Fitting a minibinder to the flavoprotein NrdI

A tryptophan stands out at this site on NrdI, the class Ib ribonucleoside-diphosphate reductase assembly flavoprotein from Staphylococcaceae. Nearby runs an aromatic loop of tyrosine, phenylalanine and tyrosine.

Target sequence: MTREIKVFYFTKTGNTKAFADCLDVETTDISEMPVSDKSFVLMTPTYFYGQVPEEVVKWMTDNKERIIGVIGFGNRNWGAQYFTMSADKISESYDVPLLARVEMRGTNDEIEQVNEILAEMGGR

Starting binder, 76 residues: DLPAVSYKISKREEGDYNVFRINIKENGKDVSKIDIYSDKKTGKVYVYDIKEGEMKFIAEKKNPIATEKEADEFIQ

The tryptophan is the target's Trp78, and the loop holds its Tyr47, Phe48 and Tyr49. The binder meets them with its strands and terminal helix. All structures and binding outcomes here are computed, not measured. Each step alters the template, meaning the best design so far, and every change is to the binder.

Q: Ile58Ser: keep or toss, binding-wise?

A: Toss; predicted binding worsens. The binder's Ile58, on strand 5, only grazes the target's Asn77. The serine variant cannot be placed reliably on the target, so its contacts are unknown. A small polar side chain may remove useful nonpolar bulk.

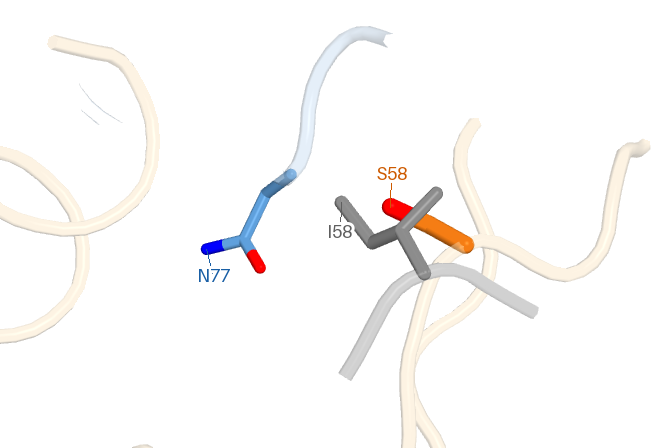
Ile58Ser beside the target's Asn77, with the old side chain gray, the new one orange and the target blue. The close-ups each come from a single predicted structure, whose polar contacts are dashed; the text counts only contacts that most of the models share.

Q: How does the Tyr7Lys/Glu73Asp variant bind compared with the template?

A: It is predicted to bind far more weakly, and is dropped. The binder's Tyr7, on strand 1, lies against the target's Lys12, Tyr47 and Phe48, while Glu73 in the binder's helix meets the target's Thr13. No dependable arrangement emerges for the variant. Lysine plausibly suits an aromatic patch beside another lysine poorly, but the effects of the two changes cannot be separated.

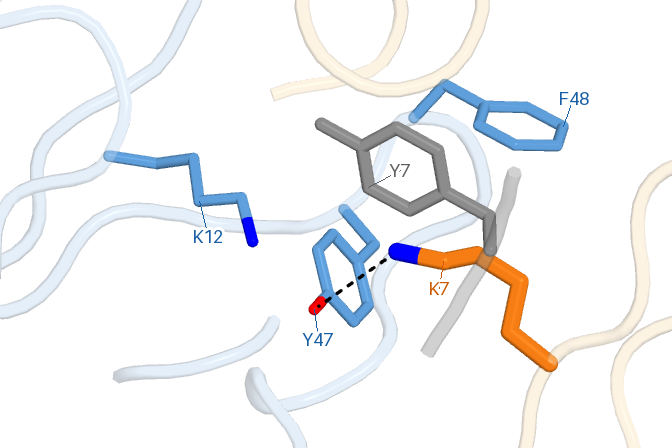
Tyr7Lys with the target's Lys12, Tyr47 and Phe48.

Q: How does Gly53Lys rate as a change to binding?

A: Strongly beneficial, by prediction, and it enters the template. Neither residue at this strand 5 position keeps a lasting contact with the target, although the binder's Gln76 gains a backbone-to-backbone hydrogen bond with the target's Asn75. Replacing a flexible glycine may steady the strand, which would make the benefit indirect.

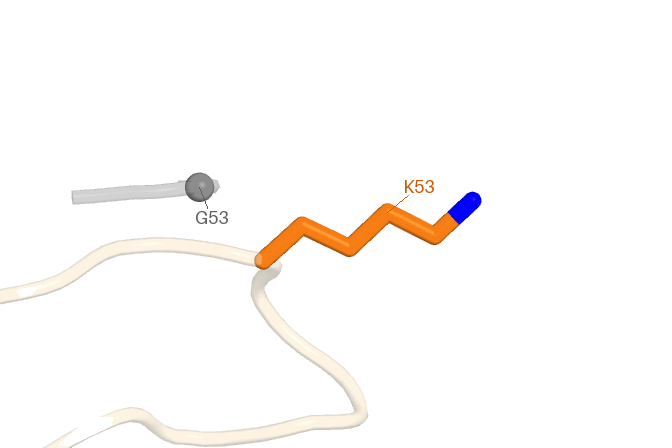
Gly53Lys, with no target residue near enough to be drawn.

Q: Compared with the template, does Ile58Leu improve binding?

A: No, predicted binding declines, so isoleucine stays. Leucine reaches the target's Trp78, where isoleucine only brushed its Asn77. Elsewhere, the binder's Ile34 trades the target's Tyr49 for Trp78, the binder's Ser6 gains a hydrogen bond to the target's Glu54, and the binder's Tyr7 loses one to the target's Lys12. These mixed shifts do not clearly explain the decline.

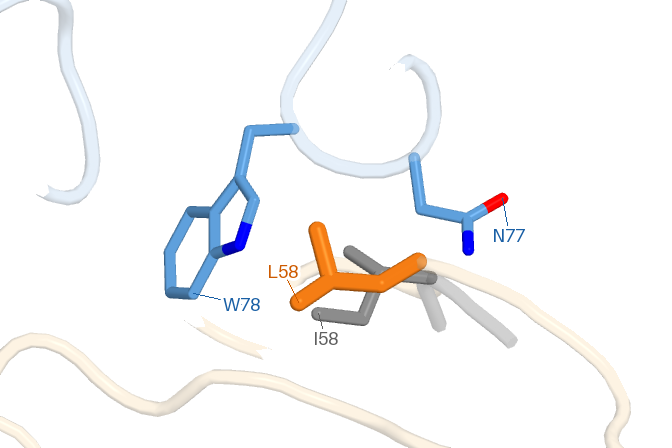
Ile58Leu with the target's Asn77 and Trp78.

Q: Does Ile58Phe leave binding intact?

A: Yes, and predicted binding improves, so it is carried forward. Phenylalanine rests against the target's Asn77 and Trp78 and adds a backbone hydrogen bond to that asparagine. The binder's Ile34 takes over a contact with the tryptophan from its Ile36, while its Tyr7 and Phe74 lose hydrogen bonds to the target's Lys12 and Asn75, respectively. Since leucine also reaches the tryptophan yet fares worse, the advantage may lie in a broad ring that covers the asparagine too.

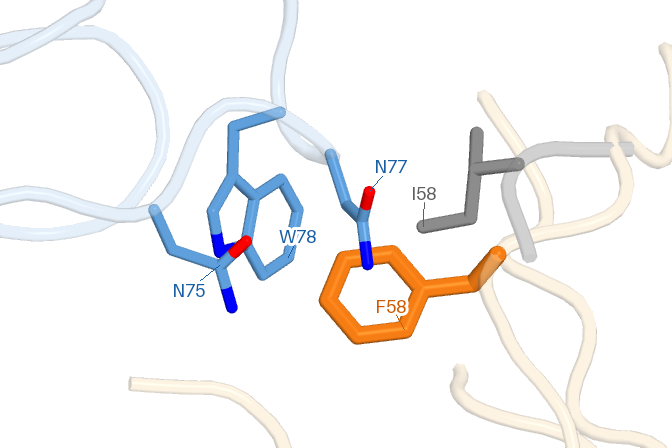
Ile58Phe with the target's Asn75, Asn77 and Trp78.

Q: Tyr7Phe/Val47Ile: keep or toss?

A: Toss; modelled binding worsens sharply. The binder's Phe7 still meets the target's Lys12, Tyr47 and Phe48, and the binder's Ile47, on strand 4, touches the target's Trp78 as valine did. The contacts leave the loss unexplained. It could come from the missing hydroxyl, the extra bulk beside the tryptophan, or both.

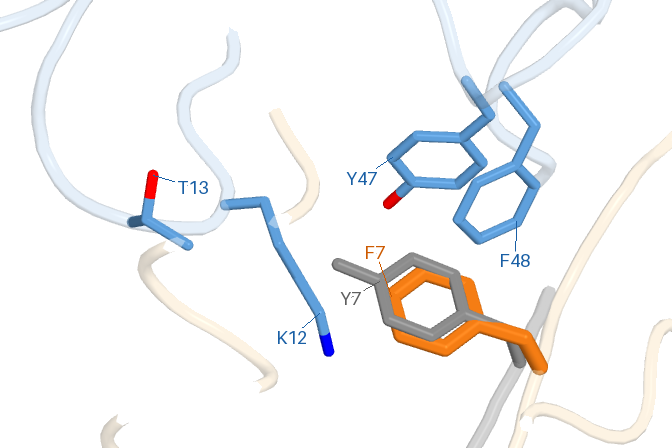
Tyr7Phe with the target's Lys12, Thr13, Tyr47 and Phe48.

Q: How does the Asp49Asn variant bind relative to the template?

A: It is expected to bind much more weakly, and aspartate stays. The binder's Asp49, on strand 4, lightly touches the target's Tyr49. Asparagine holds no consistent contact, and the binder's Ile34 loses touch with the target's Trp78. Aspartate and asparagine are close in size, so charge or hydrogen bonding may matter, though the contacts hardly account for so large a drop.

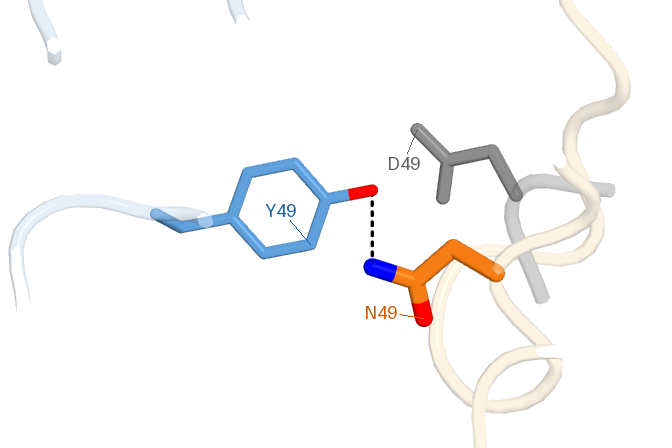
Asp49Asn with the target's Tyr49.

Q: How would you rate Ile75Asn for binding?

A: Harmful, according to the prediction, and it is set aside. Ile75, in the binder's helix, nestles against the target's Phe48 and Trp78, with backbone hydrogen bonds to the target's Asn75 and Trp78. The new asparagine still touches the rings but loses those bonds, although the binder's Phe74 regains its bond to the target's Asn75. A polar amide is probably a poorer partner for these aromatic surfaces.

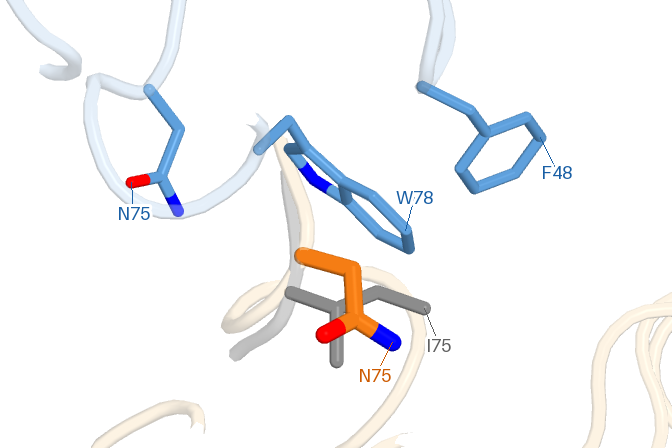
The binder's Ile75Asn with the target's Phe48, Asn75 and Trp78.

Q: Does the Ala4Ile version bind better than the template?

A: No, computed binding declines, and alanine remains. Ala4, in the binder's opening loop, sits against the target's Glu54 and Val57, and isoleucine extends to its Lys58 too. However, the binder's Leu2 trades the target's Lys89 and Ile90 for Val57, and the binder's Val5 leaves the target's Tyr47. The added bulk seems to displace neighbours, at a cost that a new hydrogen bond from the binder's Asp49 to the target's Tyr49 does not repay.

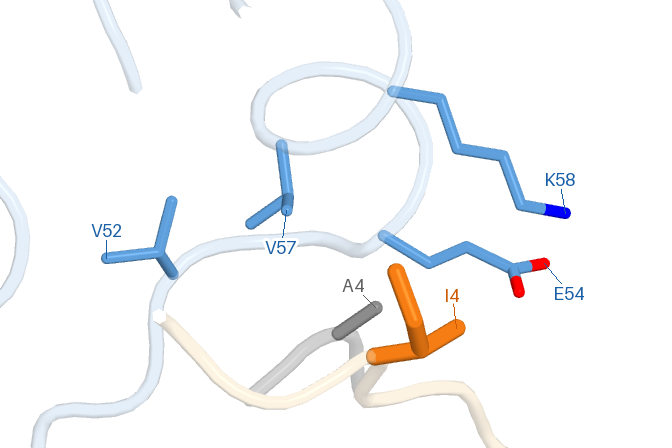
Ala4Ile with the target's Val52, Glu54, Val57 and Lys58.

Q: Does Leu2His/Ser6Phe leave binding intact?

A: No, the pair severely impairs predicted binding and is discarded. Leu2, in the binder's opening loop, leans on the target's Lys89, Ile90 and Ser93. Histidine keeps the lysine contact and hydrogen-bonds to the serine, but loses the isoleucine. On strand 1, the binder's Phe6 meets the target's Glu54 as serine did. Either the lost nonpolar contact or a bulky ring beside a carboxylate could be responsible.

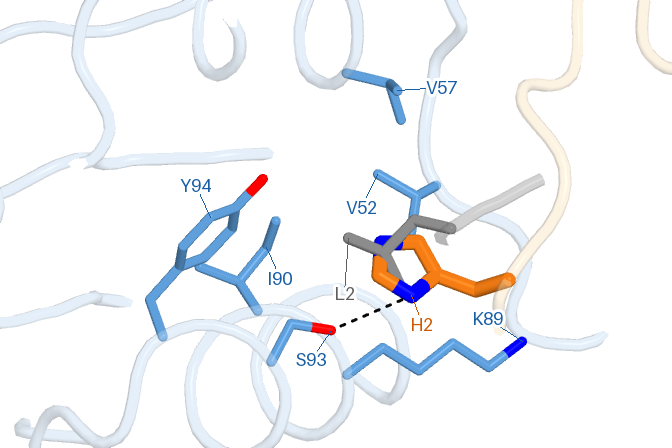
Leu2His with target residues including Lys89, Ile90 and Ser93.

Q: Leu2Ser: keep or toss, as far as binding goes?

A: Toss; predicted binding is far worse. Serine gives up leucine's fit against the target's Lys89, Ile90 and Ser93, and merely skims its Val52, Val57 and Lys89. This isolated change suggests that the position needs nonpolar surface, a reading that also fits the histidine variant.

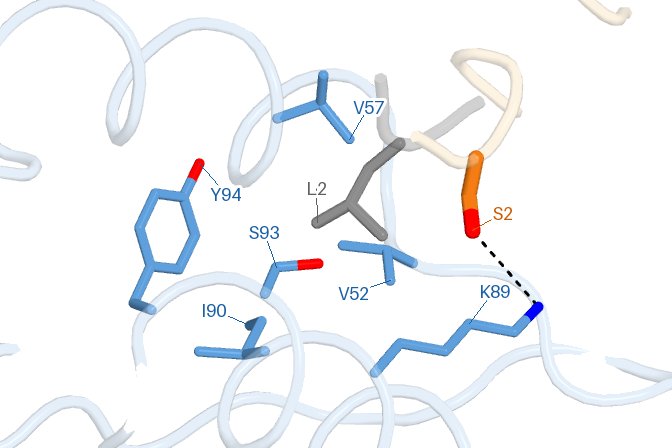
Leu2Ser with target residues including Val52, Val57, Lys89 and Ile90.

Q: How does binding of the Ala4Val/Met55Arg variant compare with the template's?

A: It is modelled as far weaker, and neither change is kept. The binder's Val4 retains the target's Glu54 but loses its Val57, while binder position 55, on strand 5, has no stable contact before or after. As with Ala4Ile, the binder's Leu2 shifts from the target's Lys89 and Ile90 to Val57, and the binder's Val5 loses the target's Tyr47. New contacts from the binder's Glu73 to the target's Asn75 and Met104 do not compensate. The repeated pattern suggests crowding at position 4, though arginine may contribute.

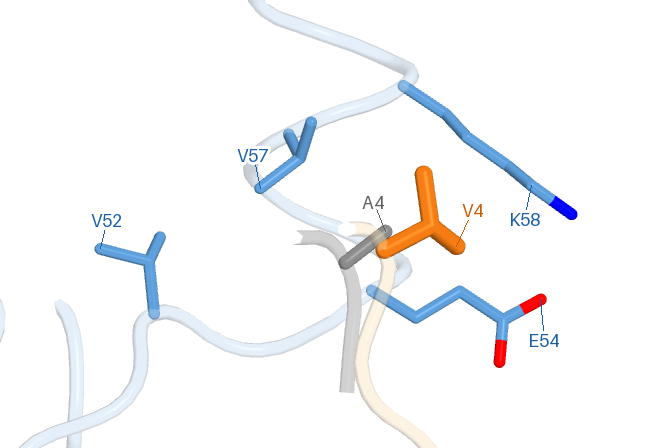
Ala4Val with the target's Val52, Glu54, Val57 and Lys58.

Q: How does Tyr7Leu rate for binding?

A: Very harmful, the prediction says, so tyrosine stays. The tyrosine fits against the target's Lys12, Tyr47 and Phe48, whereas the leucine variant has no trustworthy placement from which to read contacts. Hydrophobicity alone appears insufficient here.

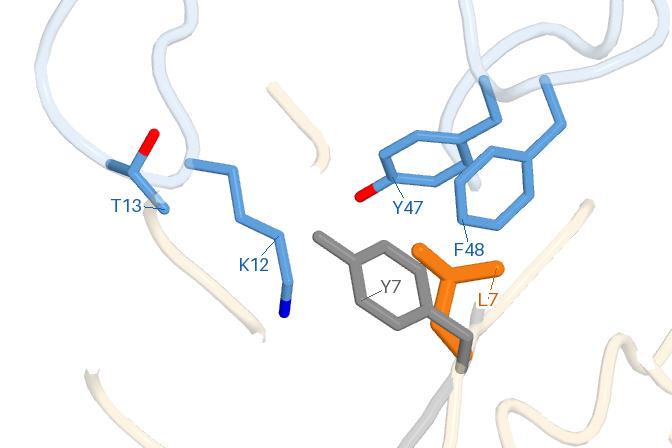
Tyr7Leu with the target's Lys12, Thr13, Tyr47 and Phe48.

Q: Set against the template, does Leu2Val/Pro3Lys improve binding?

A: Yes, predicted binding improves, and both changes join the template. The binder's Val2 settles against the target's Val52 instead of its Lys89, Ile90 and Ser93. The binder's Lys3, like the proline before it, only brushes the target's Val52 and Val57. Valine preserves nonpolar character, and removing proline may let the loop adjust, but neither change can take the credit alone.

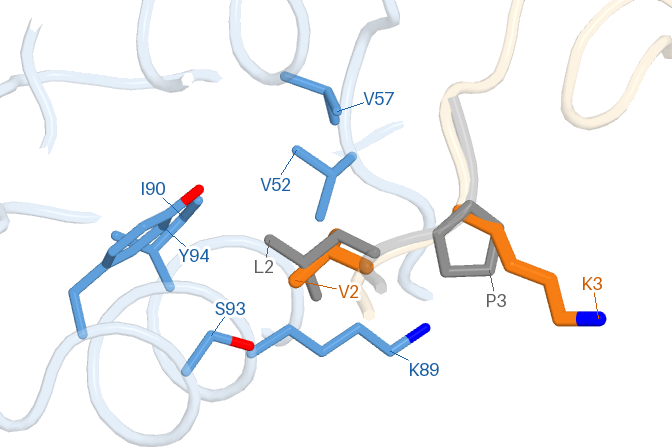
Leu2Val/Pro3Lys with target residues including Val52, Val57, Lys89 and Ile90.

Q: Does binding stay intact with Val5Ala?

A: No, it impairs modelled binding, and valine is retained. The binder's Val5, on strand 1, touches the target's Tyr47 and Gln51 and pairs backbone to backbone with the target's Val52 and Glu54. Alanine preserves all of this except the tyrosine contact, suggesting that valine's reach to that ring is useful.

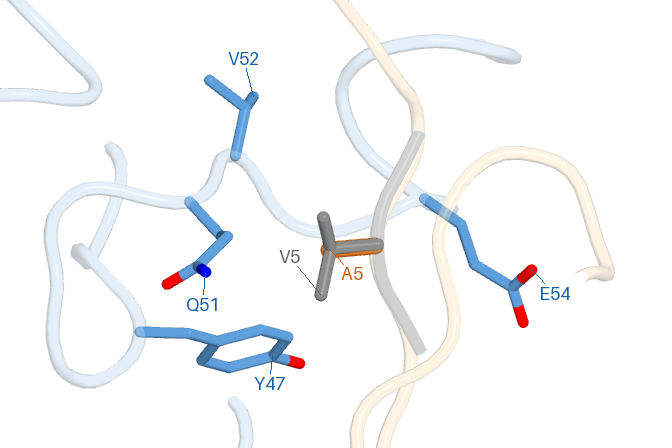
Val5Ala with the target's Tyr47, Gln51, Val52 and Glu54.

Q: Tyr7Phe by itself: keep or toss?

A: Toss; predicted binding falls steeply. The ring still meets the target's Lys12, Tyr47 and Phe48. The binder's Gln76 gains contact with the target's Tyr47, and the binder's Asp72 loses the target's Thr13. The hydroxyl thus seems important, which fits the lysine and leucine variants too. It has no steady hydrogen bond to the target in this template, however, so the contacts do not reveal why.

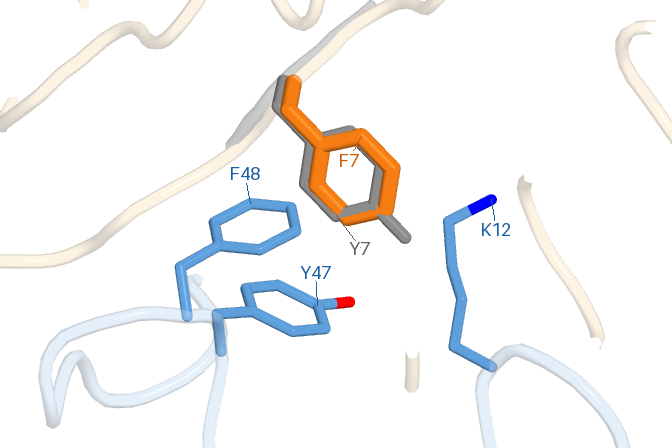
Tyr7Phe with the target's Lys12, Tyr47 and Phe48.

The best design overall carries Leu2Val/Pro3Lys/Gly53Lys/Ile58Phe. It is predicted to bind far better than the starting binder, and its interface is modelled with confidence.

Final sequence: DVKAVSYKISKREEGDYNVFRINIKENGKDVSKIDIYSDKKTGKVYVYDIKEKEMKFFAEKKNPIATEKEADEFIQ

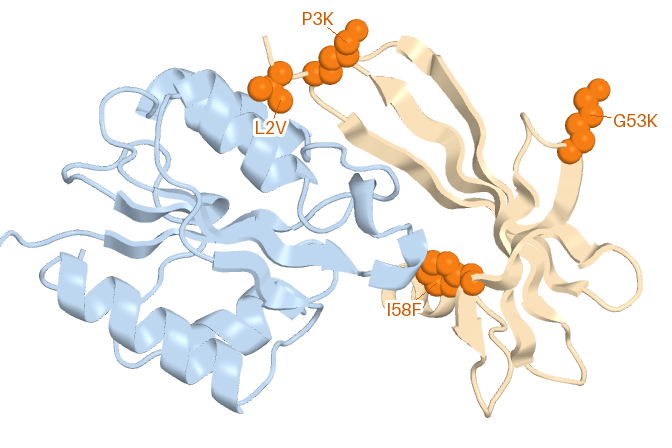
The whole final complex, with the target pale blue, the binder pale orange and side chains that differ from the start as orange spheres.

The predictions favor nonpolar cover for the target's Phe48 and Trp78. In the binder, Ile22 and Ile24 serve the first ring, Val47 and an aromatic Phe58 serve the second, and Ile34 and Ile75 span both. The binder's Val5 combines side-chain contact with backbone pairing, and its Asp72 forms a salt bridge with the target's Lys12. The predictions also favor tyrosine at binder position 7, a small alanine at 4, aspartate at 49, lysine over glycine at 53, and a nonpolar residue at 2, best as valine together with lysine at 3. They argue against polar replacements at 2, 58 and 75, leucine at 58, more bulk at 4 or less at 5, and even such close substitutes as phenylalanine at 7 and asparagine at 49.